The target is lipopolysaccharide core heptosyltransferase RfaQ from Bacteroidales.

Target sequence: MLNFTSLYGDSKGNLEAVQHIVGQKGTQKWIGIAPFAKHKGKIYPLELQEKVVAHFAANPEVRVFLFGGGKEEENCFAEWVNKYPAVVSLAGKLNMSTELALMSHLDVMLSMDSANMHLASLVNIPVVSVWGATHPYAGFMGWKQLPTNAIQLDMPCRPCSVFGQKPCYRGDYACLNDIKPEKVISRIEGLVG

Starting binder: MNRILKVLLDAWDAGAKPDDPEFRKRFARTVKELLTYEERKIAYAVMFDFDEEEMEELERAVQ

Structure prediction before any mutation:
Amino acid sequence: MLNFTSLYGDSKGNLEAVQHIVGQKGTQKWIGIAPFAKHKGKIYPLELQEKVVAHFAANPEVRVFLFGGGKEEENCFAEWVNKYPAVVSLAGKLNMSTELALMSHLDVMLSMDSANMHLASLVNIPVVSVWGATHPYAGFMGWKQLPTNAIQLDMPCRPCSVFGQKPCYRGDYACLNDIKPEKVISRIEGLVG
Amino acid sequence: MNRILKVLLDAWDAGAKPDDPEFRKRFARTVKELLTYEERKIAYAVMFDFDEEEMEELERAVQ
């Protein structure tokens, strides 16, 4: 039986082991981005998320790791890595234990209302979360995360569903489309210093 | 150690199969014994992508 606790310690994975896999952290800030969720009403538009990725990829003091799985997500990440070679896709590359170890050493995670928000929260890192059709007060805010890390618009139509599965009544998904990438970037920068 | 994370890691180390009905039953029994209701909501969301209603349905089925 593998002794998994030696990898994770006190909610942190072994940094030396993580760095052997993904390279040395040094003085860099490590940012995770988990762009996907189960339903469209929970996904900050990928075009807008790409602007966030591009901003941080241009900064040599920052390293960006993309978290996800499945074929559609892997294709998206391959496209972004082609455009921004400094960005690292983790989709399909690590087992869960190793992925959590890396996640525990991130300075911040950008996530949707998804499992990755909860995983990052469980390893005690700050999570900037983006909310559209669902609402953090409906009970799915990440474990011990500050409410000020939730990015959302104050709109009469939200929340419109518990899980984001319903089509947008307006047809335009304004609760997500109108969130400026600059707001997301500024919140992340405020957390990483 | 975070109790939720401990349970999840132990399950993954043991070869968790989230789509397997027998694994779901074993996981449900384990978390009901070890975690509070609020902690279980997180554990089910992470392991199965379950909402609260799906969690309660499974937990009723394994009484």

All structures and binding effects described here are computed, not measured.

## Mutant 1

What does Val46→Met + Asp49→Gln do to the starting binder? Its Val46 rests against the target's His118 and Leu119, and its Asp49 forms a salt bridge with the target's Lys38.

Prediction: Predicted affinity is much lower, and no reliable binding pose emerges. Crowding by methionine or loss of the charge pair could be responsible.

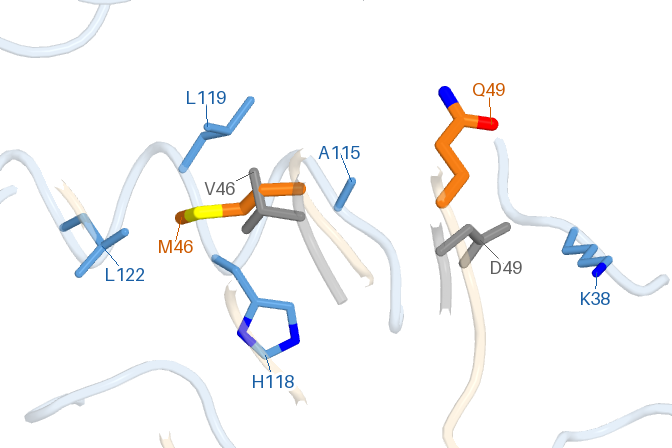
Val46→Met + Asp49→Gln near target Lys38, His118 and Leu119, with old side chains gray, new ones orange and target residues blue. In every panel, a dashed line is a polar contact in that particular model; the text counts only contacts that most of the models share.

## Mutant 2

How does Ile4→Leu + Asp13→Asn + Ala45→Val fare? Ile4 contacts target Leu122 and Trp143, Asp13 grazes Ser97, and Ala45 grazes Ala115 and His118.

Prediction: The predicted effect is positive, making this the best design so far. The binder shifts: Leu4 keeps only Leu122, Asn13 hydrogen-bonds to Ser97, and Val45 meets Ala115. The last two contacts may explain the gain.

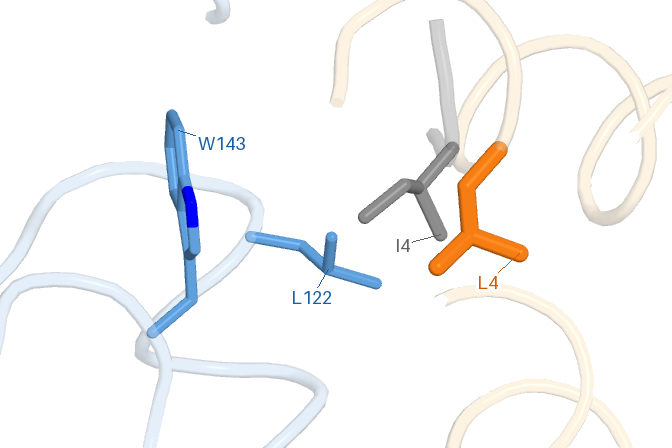
Ile4→Leu beside target Leu122 and Trp143.

## Mutant 3

What follows from Leu4→Phe + Leu5→Ile in the binder's first helix? These leucines touch target Leu122 and Phe4, respectively.

Prediction: Predicted affinity is far lower, with no dependable pose. Both replacements are hydrophobic, so shape may be the difficulty.

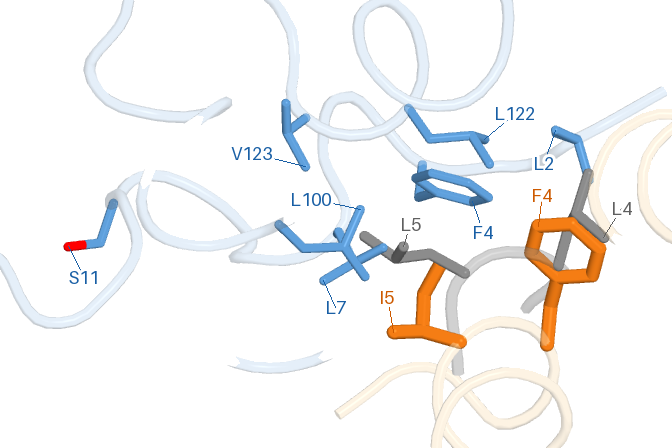
Leu4→Phe + Leu5→Ile near target Phe4, Leu100 and Leu122.

## Mutant 4

What about Leu5→Ala + Glu54→Asp? Leu5 lies against target Phe4, while Glu54 pairs with target Lys38.

Prediction: The predicted effect is negative. Asp54 keeps the salt bridge, but the binder shifts, Ala5 meets target Leu7, and binder Leu9 also loses Phe4. Reduced hydrophobic packing is a likely cause.

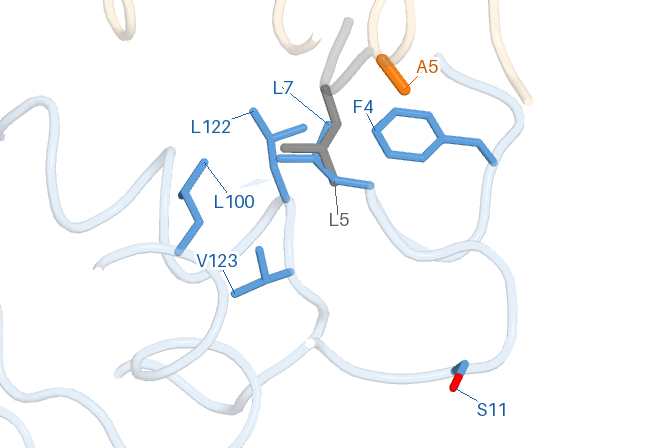
Leu5→Ala near target Phe4 and Leu7.

## Mutant 5

How does Asp49→Glu compare? In the best design so far, this loop residue touches target Lys38 and shares a backbone hydrogen bond with it.

Prediction: Predicted affinity is essentially unchanged, and Asp49 stays. Glutamate preserves the charge and hydrogen bond, which may offset losing the packing contact.

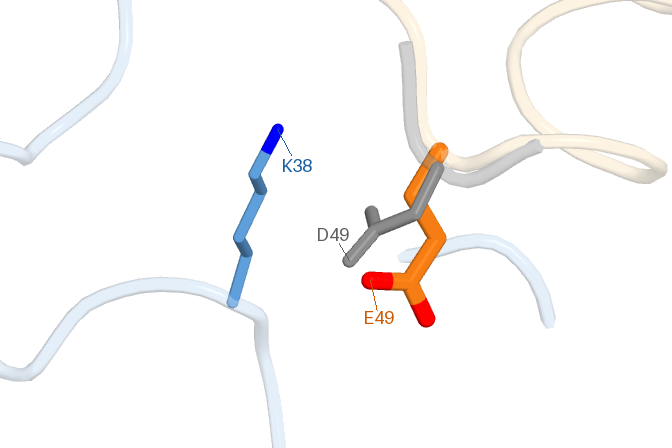
Asp49→Glu beside target Lys38.

## Mutant 6

What happens with Trp12→Val + Asp49→Trp? Trp12 covers target Met96, Leu100 and Leu119, and Asp49 engages Lys38.

Prediction: The predicted effect is strongly negative, leaving no trustworthy pose. Valine probably covers too little of that hydrophobic patch, though the bulky Trp49 could also interfere.

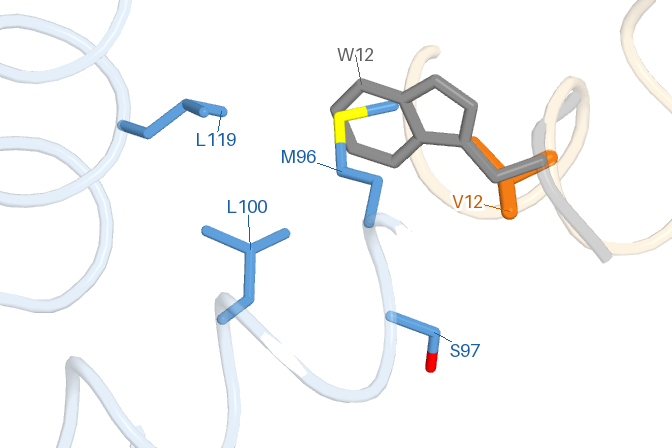
Trp12→Val near target Met96, Leu100 and Leu119.

## Mutant 7

Where does Leu9→Phe + Trp12→Phe + Glu54→Leu lead? Leu9 touches target Phe4, Ser97 and Leu100; Trp12 covers Met96, Leu100 and Leu119; Glu54 pairs with Lys38.

Prediction: Predicted affinity is lower. Phe9 loses Leu100, Phe12 loses Leu119, and Leu54 finds no lasting partner. Any of these losses might contribute.

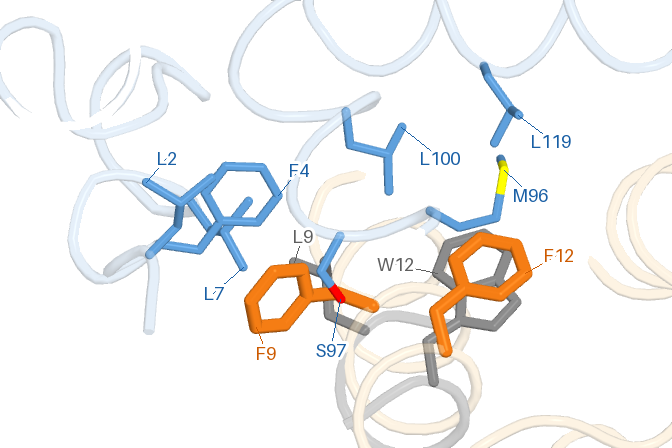
Leu9→Phe + Trp12→Phe near target Phe4, Met96, Leu100 and Leu119.

## Mutant 8

What is the effect of Asp51→Arg + Glu52→Tyr? Asp51, in a loop, rests on target Phe163, which Glu52 only brushes.

Prediction: Predicted affinity is higher, and this becomes the best design so far. In a shifted pose, Arg51 forms a salt bridge with target Asp113 and lies against Phe140, Val162 and Phe163, while Tyr52 grazes Phe140. Arginine's long side chain plausibly gains enough to outweigh repulsion from target Lys42, although neither mutation is tested alone.

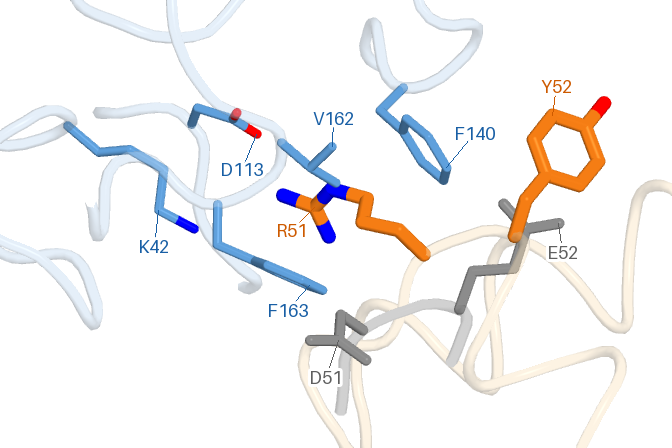
Asp51→Arg + Glu52→Tyr among target Lys42, Asp113, Phe140, Val162 and Phe163.

## Mutant 9

How does the third helix respond to Lys41→Tyr + Val45→Leu? Lys41 hydrogen-bonds to the backbone of target Gly139 and touches Phe140. Val45 contacts His118 and Phe140.

Prediction: A large negative effect is predicted. Tyr41 keeps Phe140 but loses the hydrogen bond, and Leu45 keeps only His118. The larger side chains may fit poorly here.

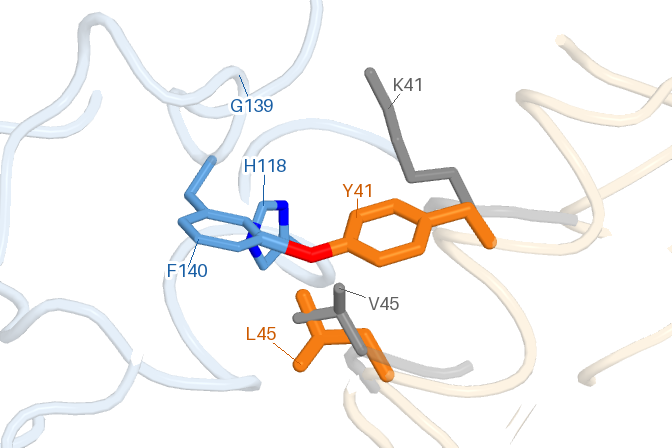
Lys41→Tyr + Val45→Leu near target His118, Gly139 and Phe140.

## Mutant 10

What does Leu8→Asn do? This first-helix leucine makes only glancing contact with target Leu119 and Leu122.

Prediction: Predicted affinity is much lower, and the pose becomes uncertain. Such light contacts hardly explain this. Leu8 may support the binder's fold, or a polar amide may be costly to bury here.

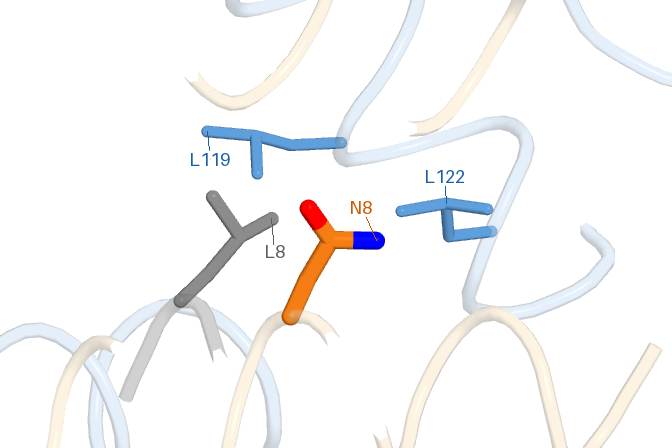
Leu8→Asn near target Leu119 and Leu122.

## Mutant 11

And Phe50→His? This loop residue skims target Phe140 and Phe163.

Prediction: The predicted effect is sharply negative. His50 brushes Asp113 and Phe163, and the binder shifts, separating its Lys41 from Gly139 and its Val45 from Phe140. The more hydrophobic ring may help hold this region in position.

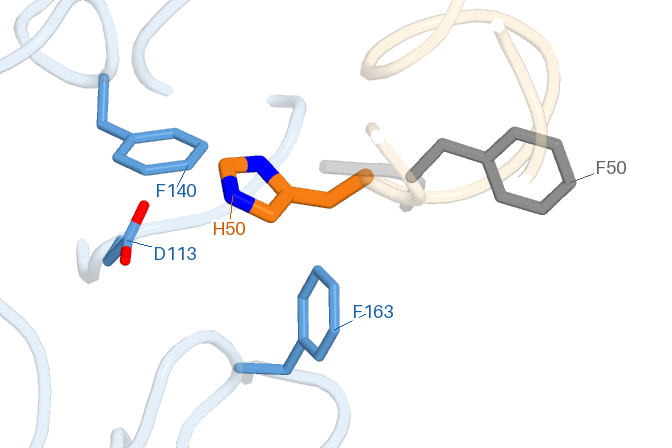
Phe50→His near target Asp113, Phe140 and Phe163.

## Mutant 12

What comes of Val46→Met + Arg51→Asn + Met55→Phe? Val46 contacts target His118 and Leu119, Arg51 spans Asp113, Phe140, Val162 and Phe163, and Met55 touches Phe140.

Prediction: With no credible pose, predicted affinity is far lower. Asparagine lacks arginine's reach and charge, but Met46, shared with mutant 1, is also suspect.

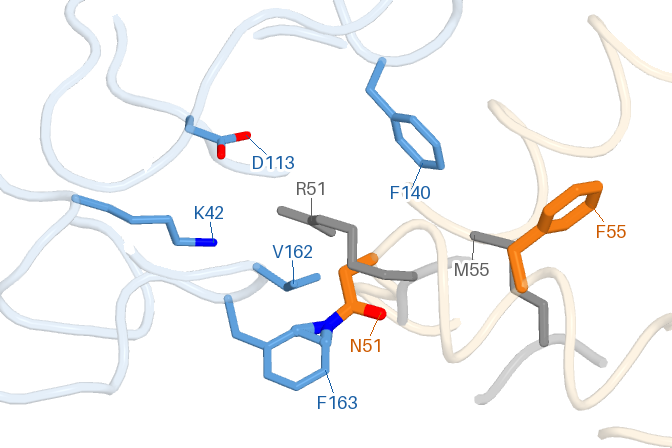
Arg51→Asn + Met55→Phe near target Asp113, Phe140 and Phe163.

## Mutant 13

How does Asn2→Leu + Leu4→Phe + Leu8→Ile perform? Asn2 touches target Leu7, Leu4 touches Leu122, and Leu8 skims Leu119 and Leu122.

Prediction: The predicted effect is strongly negative. Binder Leu2 reaches target Phe4, while binder Phe4 contacts Leu122 and Ile8 grazes it. Binder Met1 loses Trp143, but these modest changes leave the large drop unexplained.

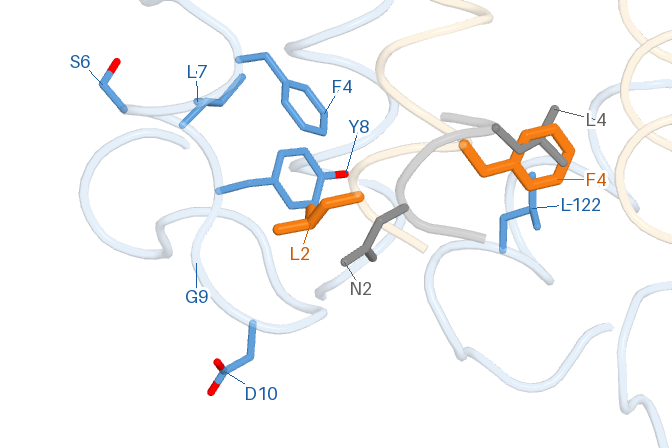
Asn2→Leu + Leu4→Phe near target Phe4, Leu7 and Leu122.

## Mutant 14

What does Leu4→Ile, a return to the starting residue, do? Leu4 contacts only target Leu122.

Prediction: Predicted affinity is higher, giving a new best design so far. Ile4 touches both Leu122 and Trp143, and binder Glu39 regains Trp143. Binder Met1 moves to target Phe4 and forms a backbone hydrogen bond with Asp10. Isoleucine's branching seems to fit better, hinting that mutant 2 gained through its other mutations.

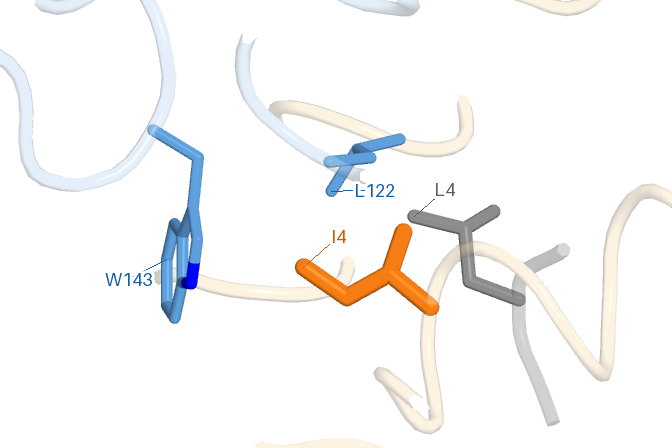
Leu4→Ile beside target Leu122 and Trp143.

## Mutant 15

What results from Leu5→Phe + Glu38→Tyr + Arg51→Asn? Leu5 now rests on target Leu100, Glu38 on Trp143, and Arg51 on Phe140, Val162 and Phe163.

Prediction: Predicted affinity is much lower, without a convincing pose. Crowding by the added rings and loss of arginine's packing are both possible causes.

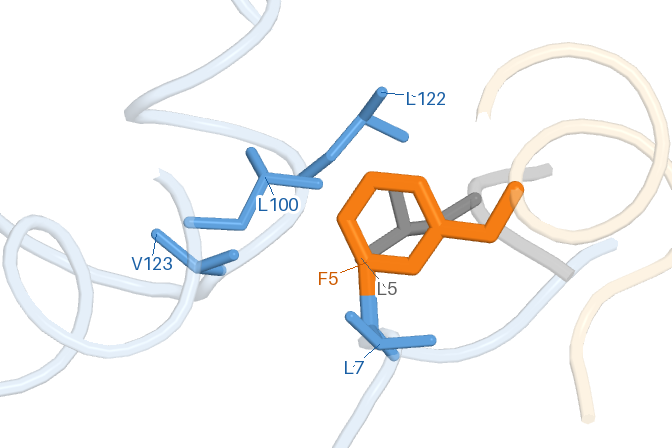
Leu5→Phe near target Leu7, Leu100, Leu122 and Val123.

## Mutant 16

What about Leu5→Tyr + Leu9→Asn + Ile42→Gln? Leu5 touches target Leu100, Leu9 touches Phe4 and Leu100, and Ile42 touches Leu122 and Trp143.

Prediction: The predicted effect is negative and large. Tyr5 moves to Val123, and Asn9 has no stable contact. Gln42 keeps Trp143 and hydrogen-bonds to His118 and the Met141 backbone, but these bonds apparently cannot replace the lost hydrophobic packing.

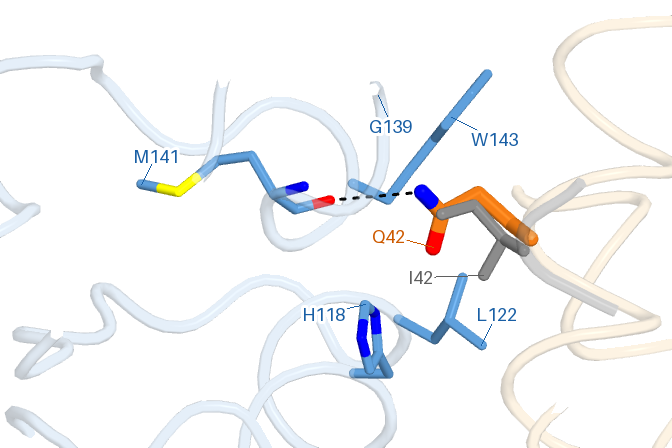
Ile42→Gln among target His118, Leu122, Met141 and Trp143.

## What the predictions favor

Mutant 14 is the overall best, with a confidently modelled interface and far higher predicted affinity than the start. It carries Asp13→Asn + Ala45→Val + Asp51→Arg + Glu52→Tyr.

Final binder: MNRILKVLLDAWNAGAKPDDPEFRKRFARTVKELLTYEERKIAYVVMFDFRYEEMEELERAVQ

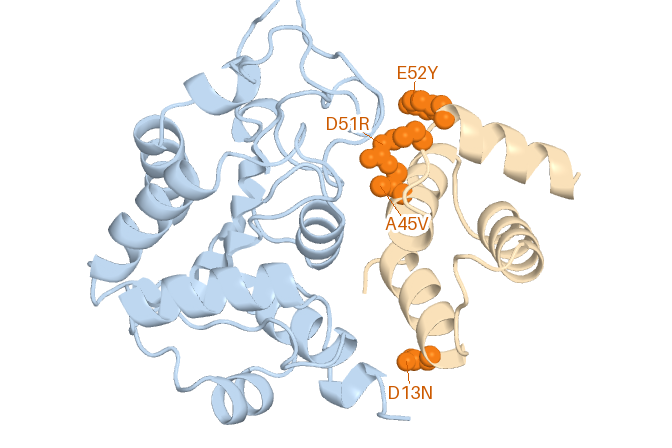
The final complex, with the target pale blue, the binder pale orange and side chains that differ from the start as orange spheres.

The predictions favor a closely fitted, largely hydrophobic interface. In the binder's first helix, that means isoleucine at 4 against target Leu122 and Trp143, leucines at 5 and 9 over target Leu100 and Phe4, and tryptophan at 12 against Met96 and Leu119. In the third helix, Ile42 meets Leu122 and Trp143, and compact valines at 45 and 46 meet His118.

Long or aromatic side chains suit the region around target Phe140, which binder Lys41, Arg51, Tyr52 and Met55 all touch. Arg51 also covers Val162 and Phe163. Its salt bridge is absent from the final model, so packing may matter more than charge.

The clearest changes to avoid are Leu8→Asn and Phe50→His, each sharply lowering predicted affinity despite few direct contacts. The predictions also disfavor aromatics at 4 and 5, methionine at 46, smaller residues at 12 and asparagine at 51, though these appear only alongside other mutations.